Scientist: The site on this DUF1642 domain-containing protein mixes greasy side chains with charged ones, across helices and loops. How does a nanobody cover the former without stranding the latter away from water?

Target: MKNIEYEIAELELKKFFSLVDNDQMYYMPRCVVDKVWHEKLENEEEYKEFCRKYSEAYIQHKENKGEGILPWVPKYENKFGKLSPAWFTNEEGNVNTEIYDKYIKEGDIRVEWDCAPISTTD

Starting nanobody: QVQLVESGGGLVQAGGSLRLSCAASGITFDYVIMGWYRQAPGKERELVAGIFGANPWIYYADSVKGRFTISRDNAKNTVYLQMNSLKPEDTAVYYCAAYDLLPPSPNYWGQGTQVTVSS

Predicted structure:
Amino acid sequence: MKNIEYEIAELELKKFFSLVDNDQMYYMPRCVVDKVWHEKLENEEEYKEFCRKYSEAYIQHKENKGEGILPWVPKYENKFGKLSPAWFTNEEGNVNTEIYDKYIKEGDIRVEWDCAPISTTD
Amino acid sequence: QVQLVESGGGLVQAGGSLRLSCAASGITFDYVIMGWYRQAPGKERELVAGIFGANPWIYYADSVKGRFTISRDNAKNTVYLQMNSLKPEDTAVYYCAAYDLLPPSPNYWGQGTQVTVSS
Repeated sequence: MKNIEYEIAELELKKFFSLVDNDQMYYMPRCVVDKVWHEKLENEEEYKEFCRKYSEAYIQHKENKGEGILPWVPKYENKFGKLSPAWFTNEEGNVNTEIYDKYIKEGDIRVEWDCAPISTTD
Repeated sequence: QVQLVESGGGLVQAGGSLRLSCAASGITFDYVIMGWYRQAPGKERELVAGIFGANPWIYYADSVKGRFTISRDNAKNTVYLQMNSLKPEDTAVYYCAAYDLLPPSPNYWGQGTQVTVSS
């Protein structure tokens, strides 16, 4: 049985995939949501089905390293409300309290990322 | 020692209401995700609703949106699930769960409370 951390991270990954388009960069921060993404990539057939259910196109996983403000967060917030704590929780399951509390109070989110999706269109 | 104790389950007619409670001891709610899961006979356990901190993050499964409301009382260390407009499909054992986002990030589960909705 999946634990509640995994369940929340998987739900967030579904929301994230539903937002991805070609109009902006959807940088994926280092967090438990990215961990679940990597785990889903391990089985290509299940990953294809996941993409078919939750995004407009197949989502390729690309290295893209950087840091800064996530430009897609306003789009996420307009559709879903505030980001889940999963976006601020590392792969060991520990939340970065300073970044999360600042986000809740001030709206800013400054993070590091290693990955971004590429939507394949034909 | 962390304990989660559910209460408020029972038998109710379709269209009725129940309020589940989950009393937590041995844990503080500052960075804890509290959630309600349910498991019907022969089905996998599913996350129904979740709440984090004093605000602002709340989650509902699509099947219960608009009918169920999760809330918390920090003074009592208690999380509630108000279930309205109940349907026979809501029949399940309901489990309270907690995930502490501070190290070592443990998960906790209650023993469950039965909810039965008759038509």

Colleague: At the start, its CDR2 loop and framework lie against the target's first helix, while CDR1 and CDR3 reach the region around target V95. Numbering is sequential along each chain, rather than by an antibody scheme. All structures and binding outcomes here are computed from modelled interfaces, not measured.

Scientist: Each round is compared with the best design so far, the reference. True or false: F52→L in CDR2 with S105→G in CDR3 binds less tightly.

Colleague: True, as predicted, and no reliable pose emerges. Binder F52 rests on target P85 and Y100, while S105 hydrogen-bonds to target N94 and the G93 backbone. Losing either the ring or the hydroxyl could be responsible.

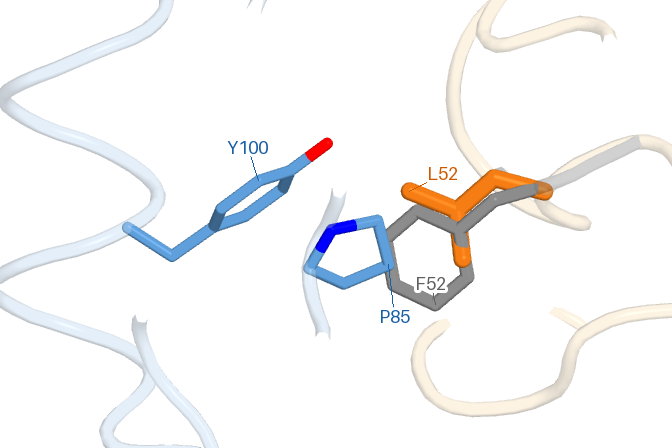
F52→L near target P85 and Y100, with the variant laid onto the earlier pose, the old side chain gray, the new orange and target residues blue. In every panel, a dashed line is a polar contact in that particular model; the discussion ignores those that don't recur across predictions.

Scientist: Is binding preserved, improved or reduced following Y31→W in CDR1 and P56→F in CDR2?

Colleague: Predicted to be reduced, with the pose uncertain. Binder Y31 touches target V95 and T97 and hydrogen-bonds to D101, which tryptophan may not reproduce. Binder P56 has no consistent contact but could shape its loop. The two effects can't be separated.

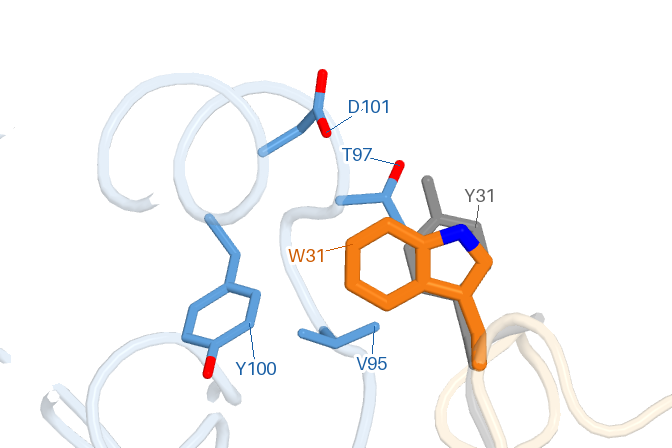
Y31→W near target V95, T97, Y100 and D101.

Scientist: Is complex formation favoured or disfavoured by W57→I in CDR2?

Colleague: Strongly favoured in the model. The tryptophan touches target I8, S84 and P85. Isoleucine keeps I8 and S84, gives up P85 and adds L11 and E12 on the first helix. The pose shifts: binder Y31 gains target P85 and Y100, binder F52 trades Y100 for I8, and framework contacts with target M1 and I4 lapse. A compact, branched side chain seems to nest better against this helix. This becomes the reference.

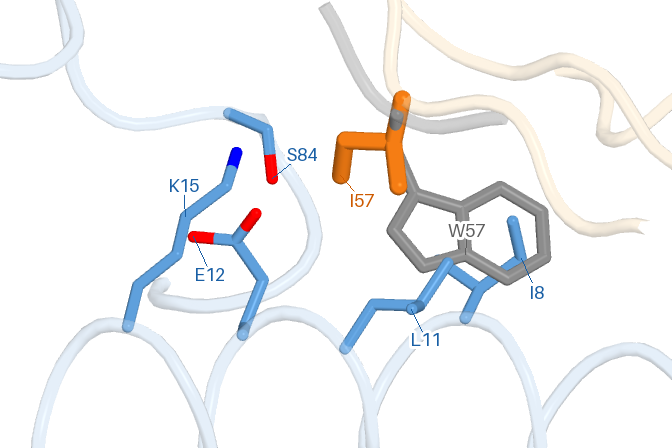
W57→I near target I8, L11, E12 and S84, with the old binder laid onto the new pose.

Scientist: True or false: the S105→E variant binds less tightly than the new reference.

Colleague: True, predicted binding is much weaker, and the model can't settle on a pose. Serine's small hydroxyl bonds to target N94 and the G93 backbone. Glutamate is longer, charged and unable to donate a hydrogen bond, so it probably can't fill that role.

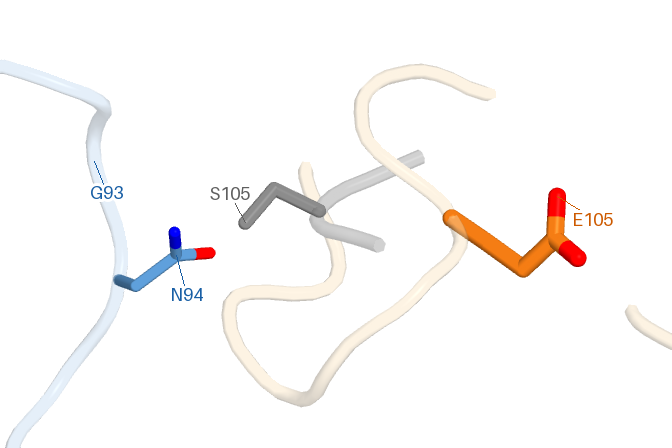
S105→E near target G93 and N94.

Scientist: Does F52→W preserve, improve or reduce binding?

Colleague: It sharply reduces predicted binding. Tryptophan keeps the phenylalanine's contacts with target I8, P85 and A86 and adds T89. But binder Y31 loses target P85 and Y100, and binder I33 loses I8. The larger ring may wedge its neighbours off the surface.

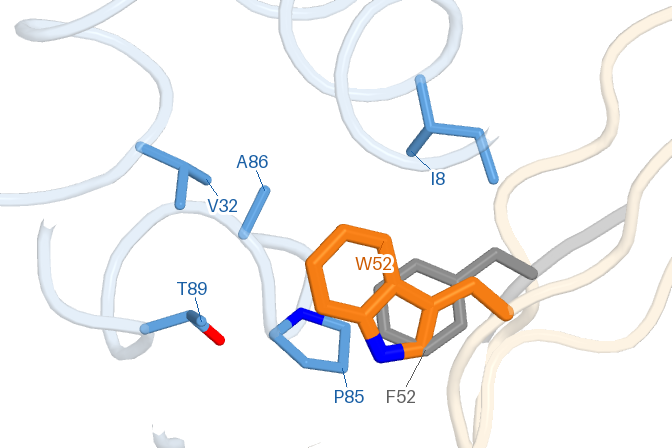
F52→W near target I8, P85, A86 and T89.

Scientist: Do N55→G in CDR2 and P103→G in CDR3 favour or disfavour the complex?

Colleague: They are predicted to disfavour it heavily, leaving no dependable pose. Binder N55 hydrogen-bonds to the target F80 backbone, and P103 rests on target N94. Glycines remove both side chains and may loosen both loops, though this round can't apportion the loss.

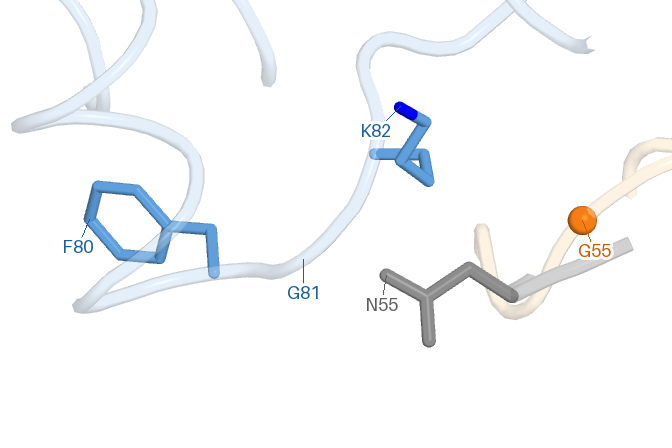
N55→G near target F80, G81 and K82, with the variant laid onto the earlier pose.

Scientist: True or false: Y59→F in CDR2 with N107→Q in CDR3 weakens binding.

Colleague: False; the prediction is tighter binding. Binder position 59 still touches target E7 and L11, and 107 still touches target K2. One mutation drops a hydroxyl and the other lengthens an amide side chain, but the unchanged contacts don't explain the gain or credit either. Both carry forward into the reference.

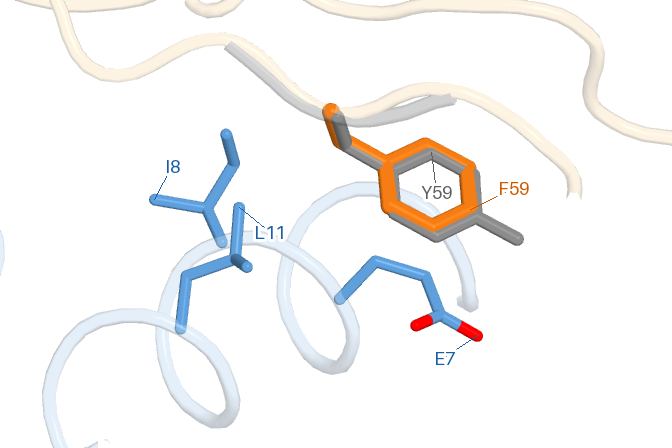
Y59→F near target E7, I8 and L11.

Scientist: Is binding preserved, improved or reduced by L102→G in CDR3?

Colleague: Greatly reduced, by prediction. The leucine only grazes target V95 and T97, and glycine grazes N94 and V95, while binder Y31 loses target P85. So little direct contact suggests that leucine matters for holding the loops in shape.

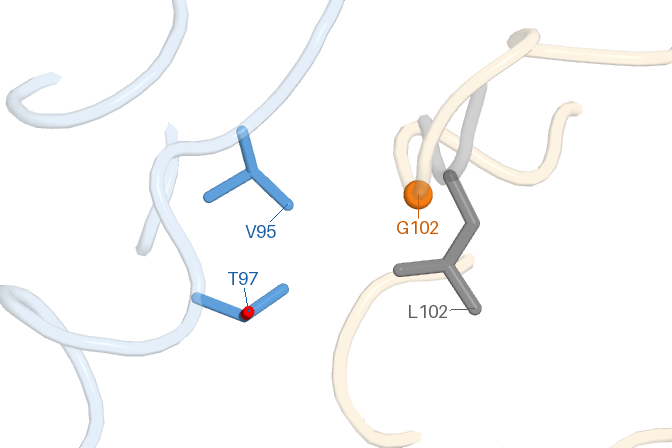
L102→G near target V95 and T97.

Scientist: Is the complex favoured or disfavoured by the reversion I57→W?

Colleague: Strongly disfavoured in the model. Tryptophan regains target P85 but abandons L11 and E12. Some contacts appear, including a hydrogen bond from binder Y99 to target E5, but binder Y31 loses P85 and framework Y37 loses its bond to target N3. The fit against the helix apparently counts for more.

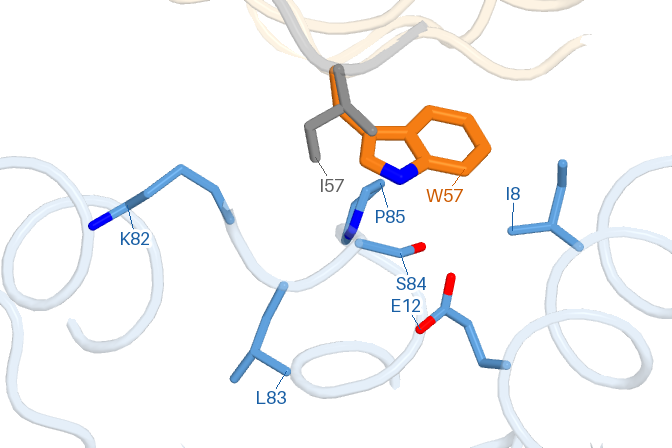
I57→W near target I8, E12, S84 and P85, with the old binder laid onto the new pose.

Scientist: True or false: P103→G alone binds less tightly than the reference.

Colleague: True, far less tightly by prediction, with no trustworthy pose. Proline touches target N94 and restricts the backbone between binder L101 and S105, both hydrogen-bonded to that target loop. Glycine probably sacrifices this bracing, and it needs no help from a mutation at 55 to do harm.

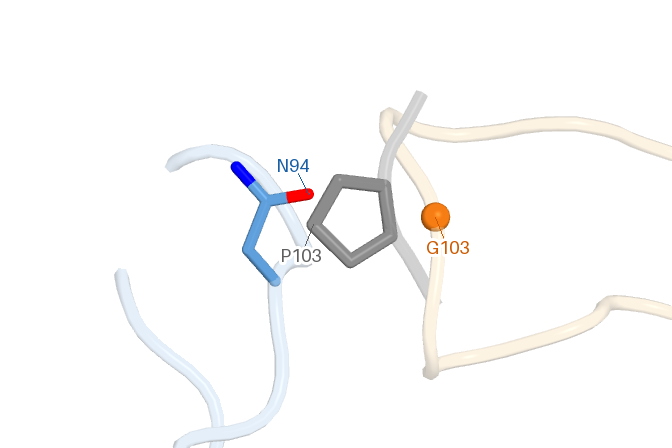
P103→G near target N94.

Scientist: Following Y99→L in CDR3, is binding preserved, improved or reduced?

Colleague: Predicted to be improved. Tyrosine touches target K2, I4 and E5, whereas leucine keeps only K2 and I4. A smaller aliphatic group may suit I4 and the hydrocarbon stem of K2, although the contacts alone don't establish why. The reference now includes L99.

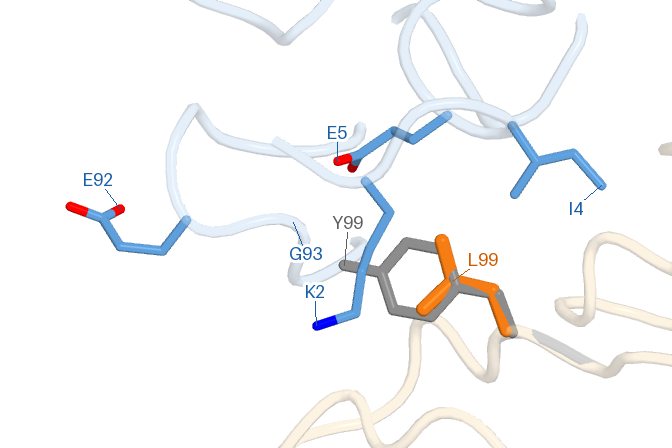
Y99→L near target K2, I4 and E5.

Scientist: Is complex formation favoured or disfavoured by F52→W together with L102→G?

Colleague: Heavily disfavoured in the prediction, and the pose is unresolved. Binder F52 normally sits on target I8, P85 and A86, with L102 skimming V95 and T97. Each mutation hurts alone, and pairing added bulk with a deleted side chain brings no rescue.

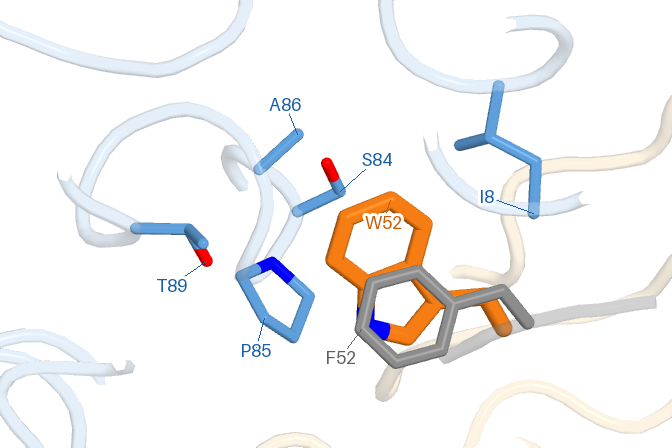
F52→W near target I8, P85, A86 and T89.

Scientist: True or false: L102→G alone weakens binding now that L99 is present.

Colleague: True, with a large predicted loss. Light contact with target V95 and T97 gives way to a brush with N94. Binder Y31 again loses target P85, and binder I57 loses S84. These more distant effects fit a supporting role for the leucine.

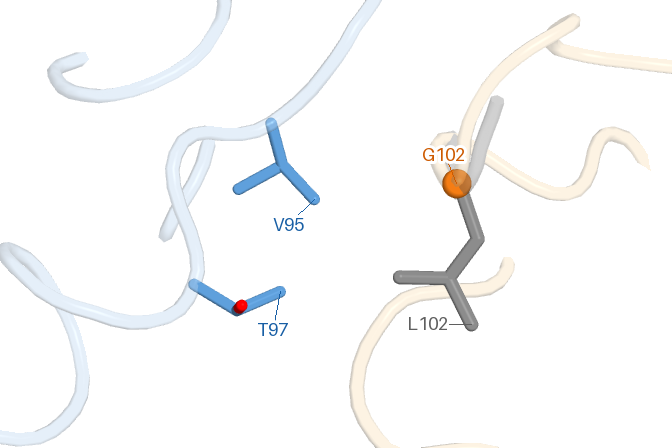
L102→G near target V95 and T97.

Scientist: Do F52→W and N55→L preserve, improve or reduce binding?

Colleague: Predicted binding falls steeply, and no convincing pose remains. In this reference, binder N55 only brushes target F80, G81 and K82, while F52 sits on I8, P85 and A86. The oversized ring could account for the loss, so leucine's own effect is unknown.

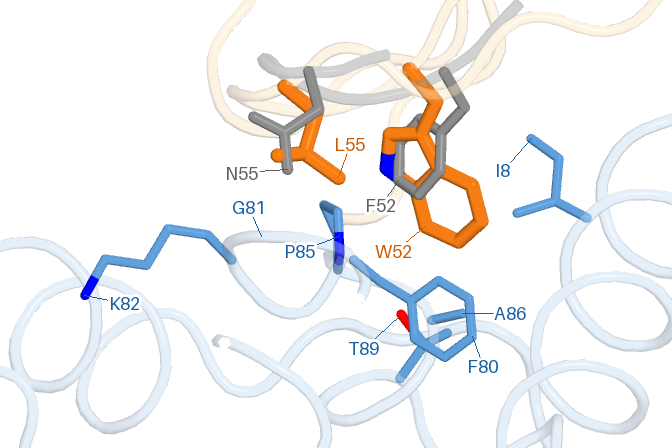
F52→W and N55→L near target I8, F80, G81, K82, P85 and A86.

Scientist: With L99 in place, does I57→W favour or disfavour the complex?

Colleague: It is strongly disfavoured in the model. Tryptophan again exchanges target L11 and E12 for P85, and the pose shifts. Binder Y31 gains packing on target D101 but leaves P85 and Y100, and binder I33 trades I4 for P85. Position 57 seems to set how the whole nanobody sits.

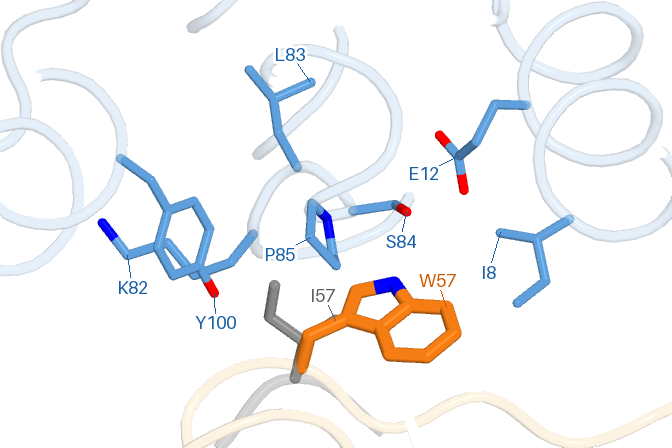
I57→W near target I8, E12, S84 and P85, with the old binder laid onto the new pose.

Scientist: True or false: F52→W with I57→W binds less tightly than the reference.

Colleague: True, predicted affinity drops greatly and the placement is uncertain. Binder F52 and I57 both touch target I8, so two tryptophans plausibly overcrowd that patch. Each is also unfavourable alone.

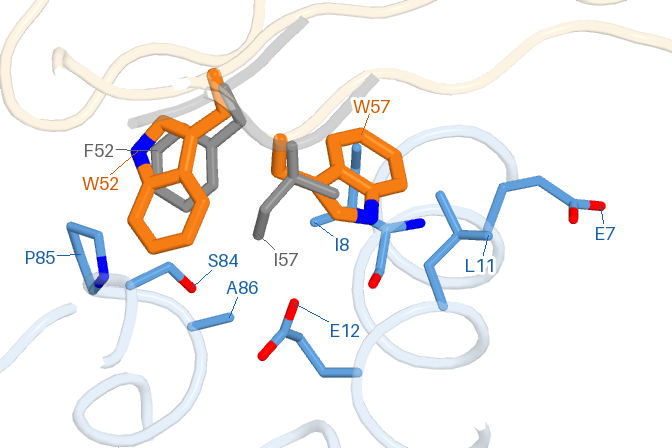
I57→W and F52→W near target I8, L11, P85 and A86, with the variant laid onto the earlier pose.

Scientist: Is binding preserved, improved or reduced following N55→L with I57→W?

Colleague: Much reduced, in the prediction. Binder position 55 moves from skimming target F80, G81 and K82 to resting on target I104. Tryptophan again forfeits L11 and E12, the pose shifts, and binder Y31 loses P85 and Y100. The pattern resembles I57→W alone, and the new hydrophobic contact evidently doesn't compensate.

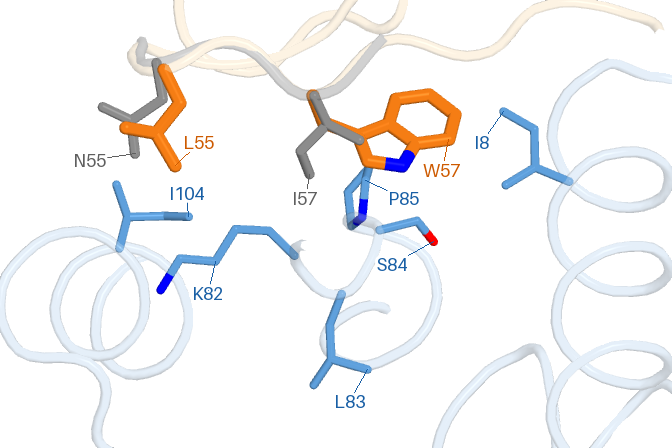
I57→W and N55→L near target I8, S84, P85 and I104, with the old binder laid onto the new pose.

Scientist: Which design comes out best overall?

Colleague: The one carrying W57→I, Y59→F, Y99→L and N107→Q. Its modelled interface is confident, and its predicted binding is far better than at the start.

Final nanobody: QVQLVESGGGLVQAGGSLRLSCAASGITFDYVIMGWYRQAPGKERELVAGIFGANPIIFYADSVKGRFTISRDNAKNTVYLQMNSLKPEDTAVYYCAALDLLPPSPQYWGQGTQVTVSS

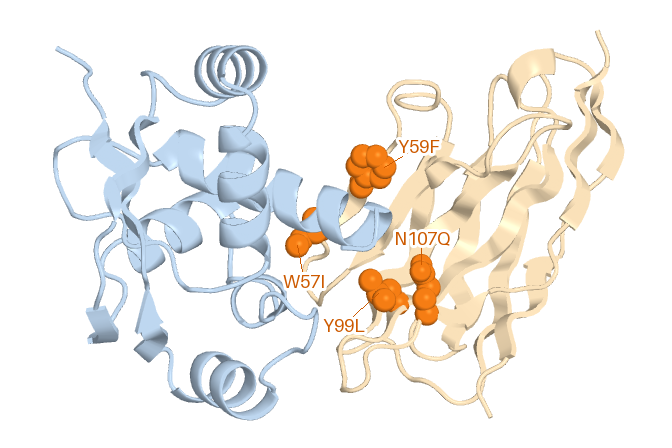
The whole final complex, with the target pale blue, the binder pale orange and side chains that differ from the start as orange spheres.

Scientist: So what does this target want from a binder?

Colleague: The predictions favour moderately sized hydrophobic side chains along its first helix: isoleucine at binder 57 against target I8, L11 and E12, leucine at 99 against K2 and I4, and phenylalanine at 52 bridging I8, P85 and A86. Binder I33, Y37 and L47 also line that helix. F59 beside target E7 and Q107 beside K2 are supported only as a pair.

Across the site, the models keep binder Y31 lying on target P85, V95, T97 and Y100 and hydrogen-bonded to D101. CDR3 grips the target loop through a backbone bond from L101 to V95 and the small hydroxyl of S105 at G93 and N94, probably braced by L102 and P103. The predictions argue against tryptophan at 52 or 57, glycine at 102 or 103, and glutamate at 105. They favour side chains that let their neighbours stay seated over those that merely reach more of the target.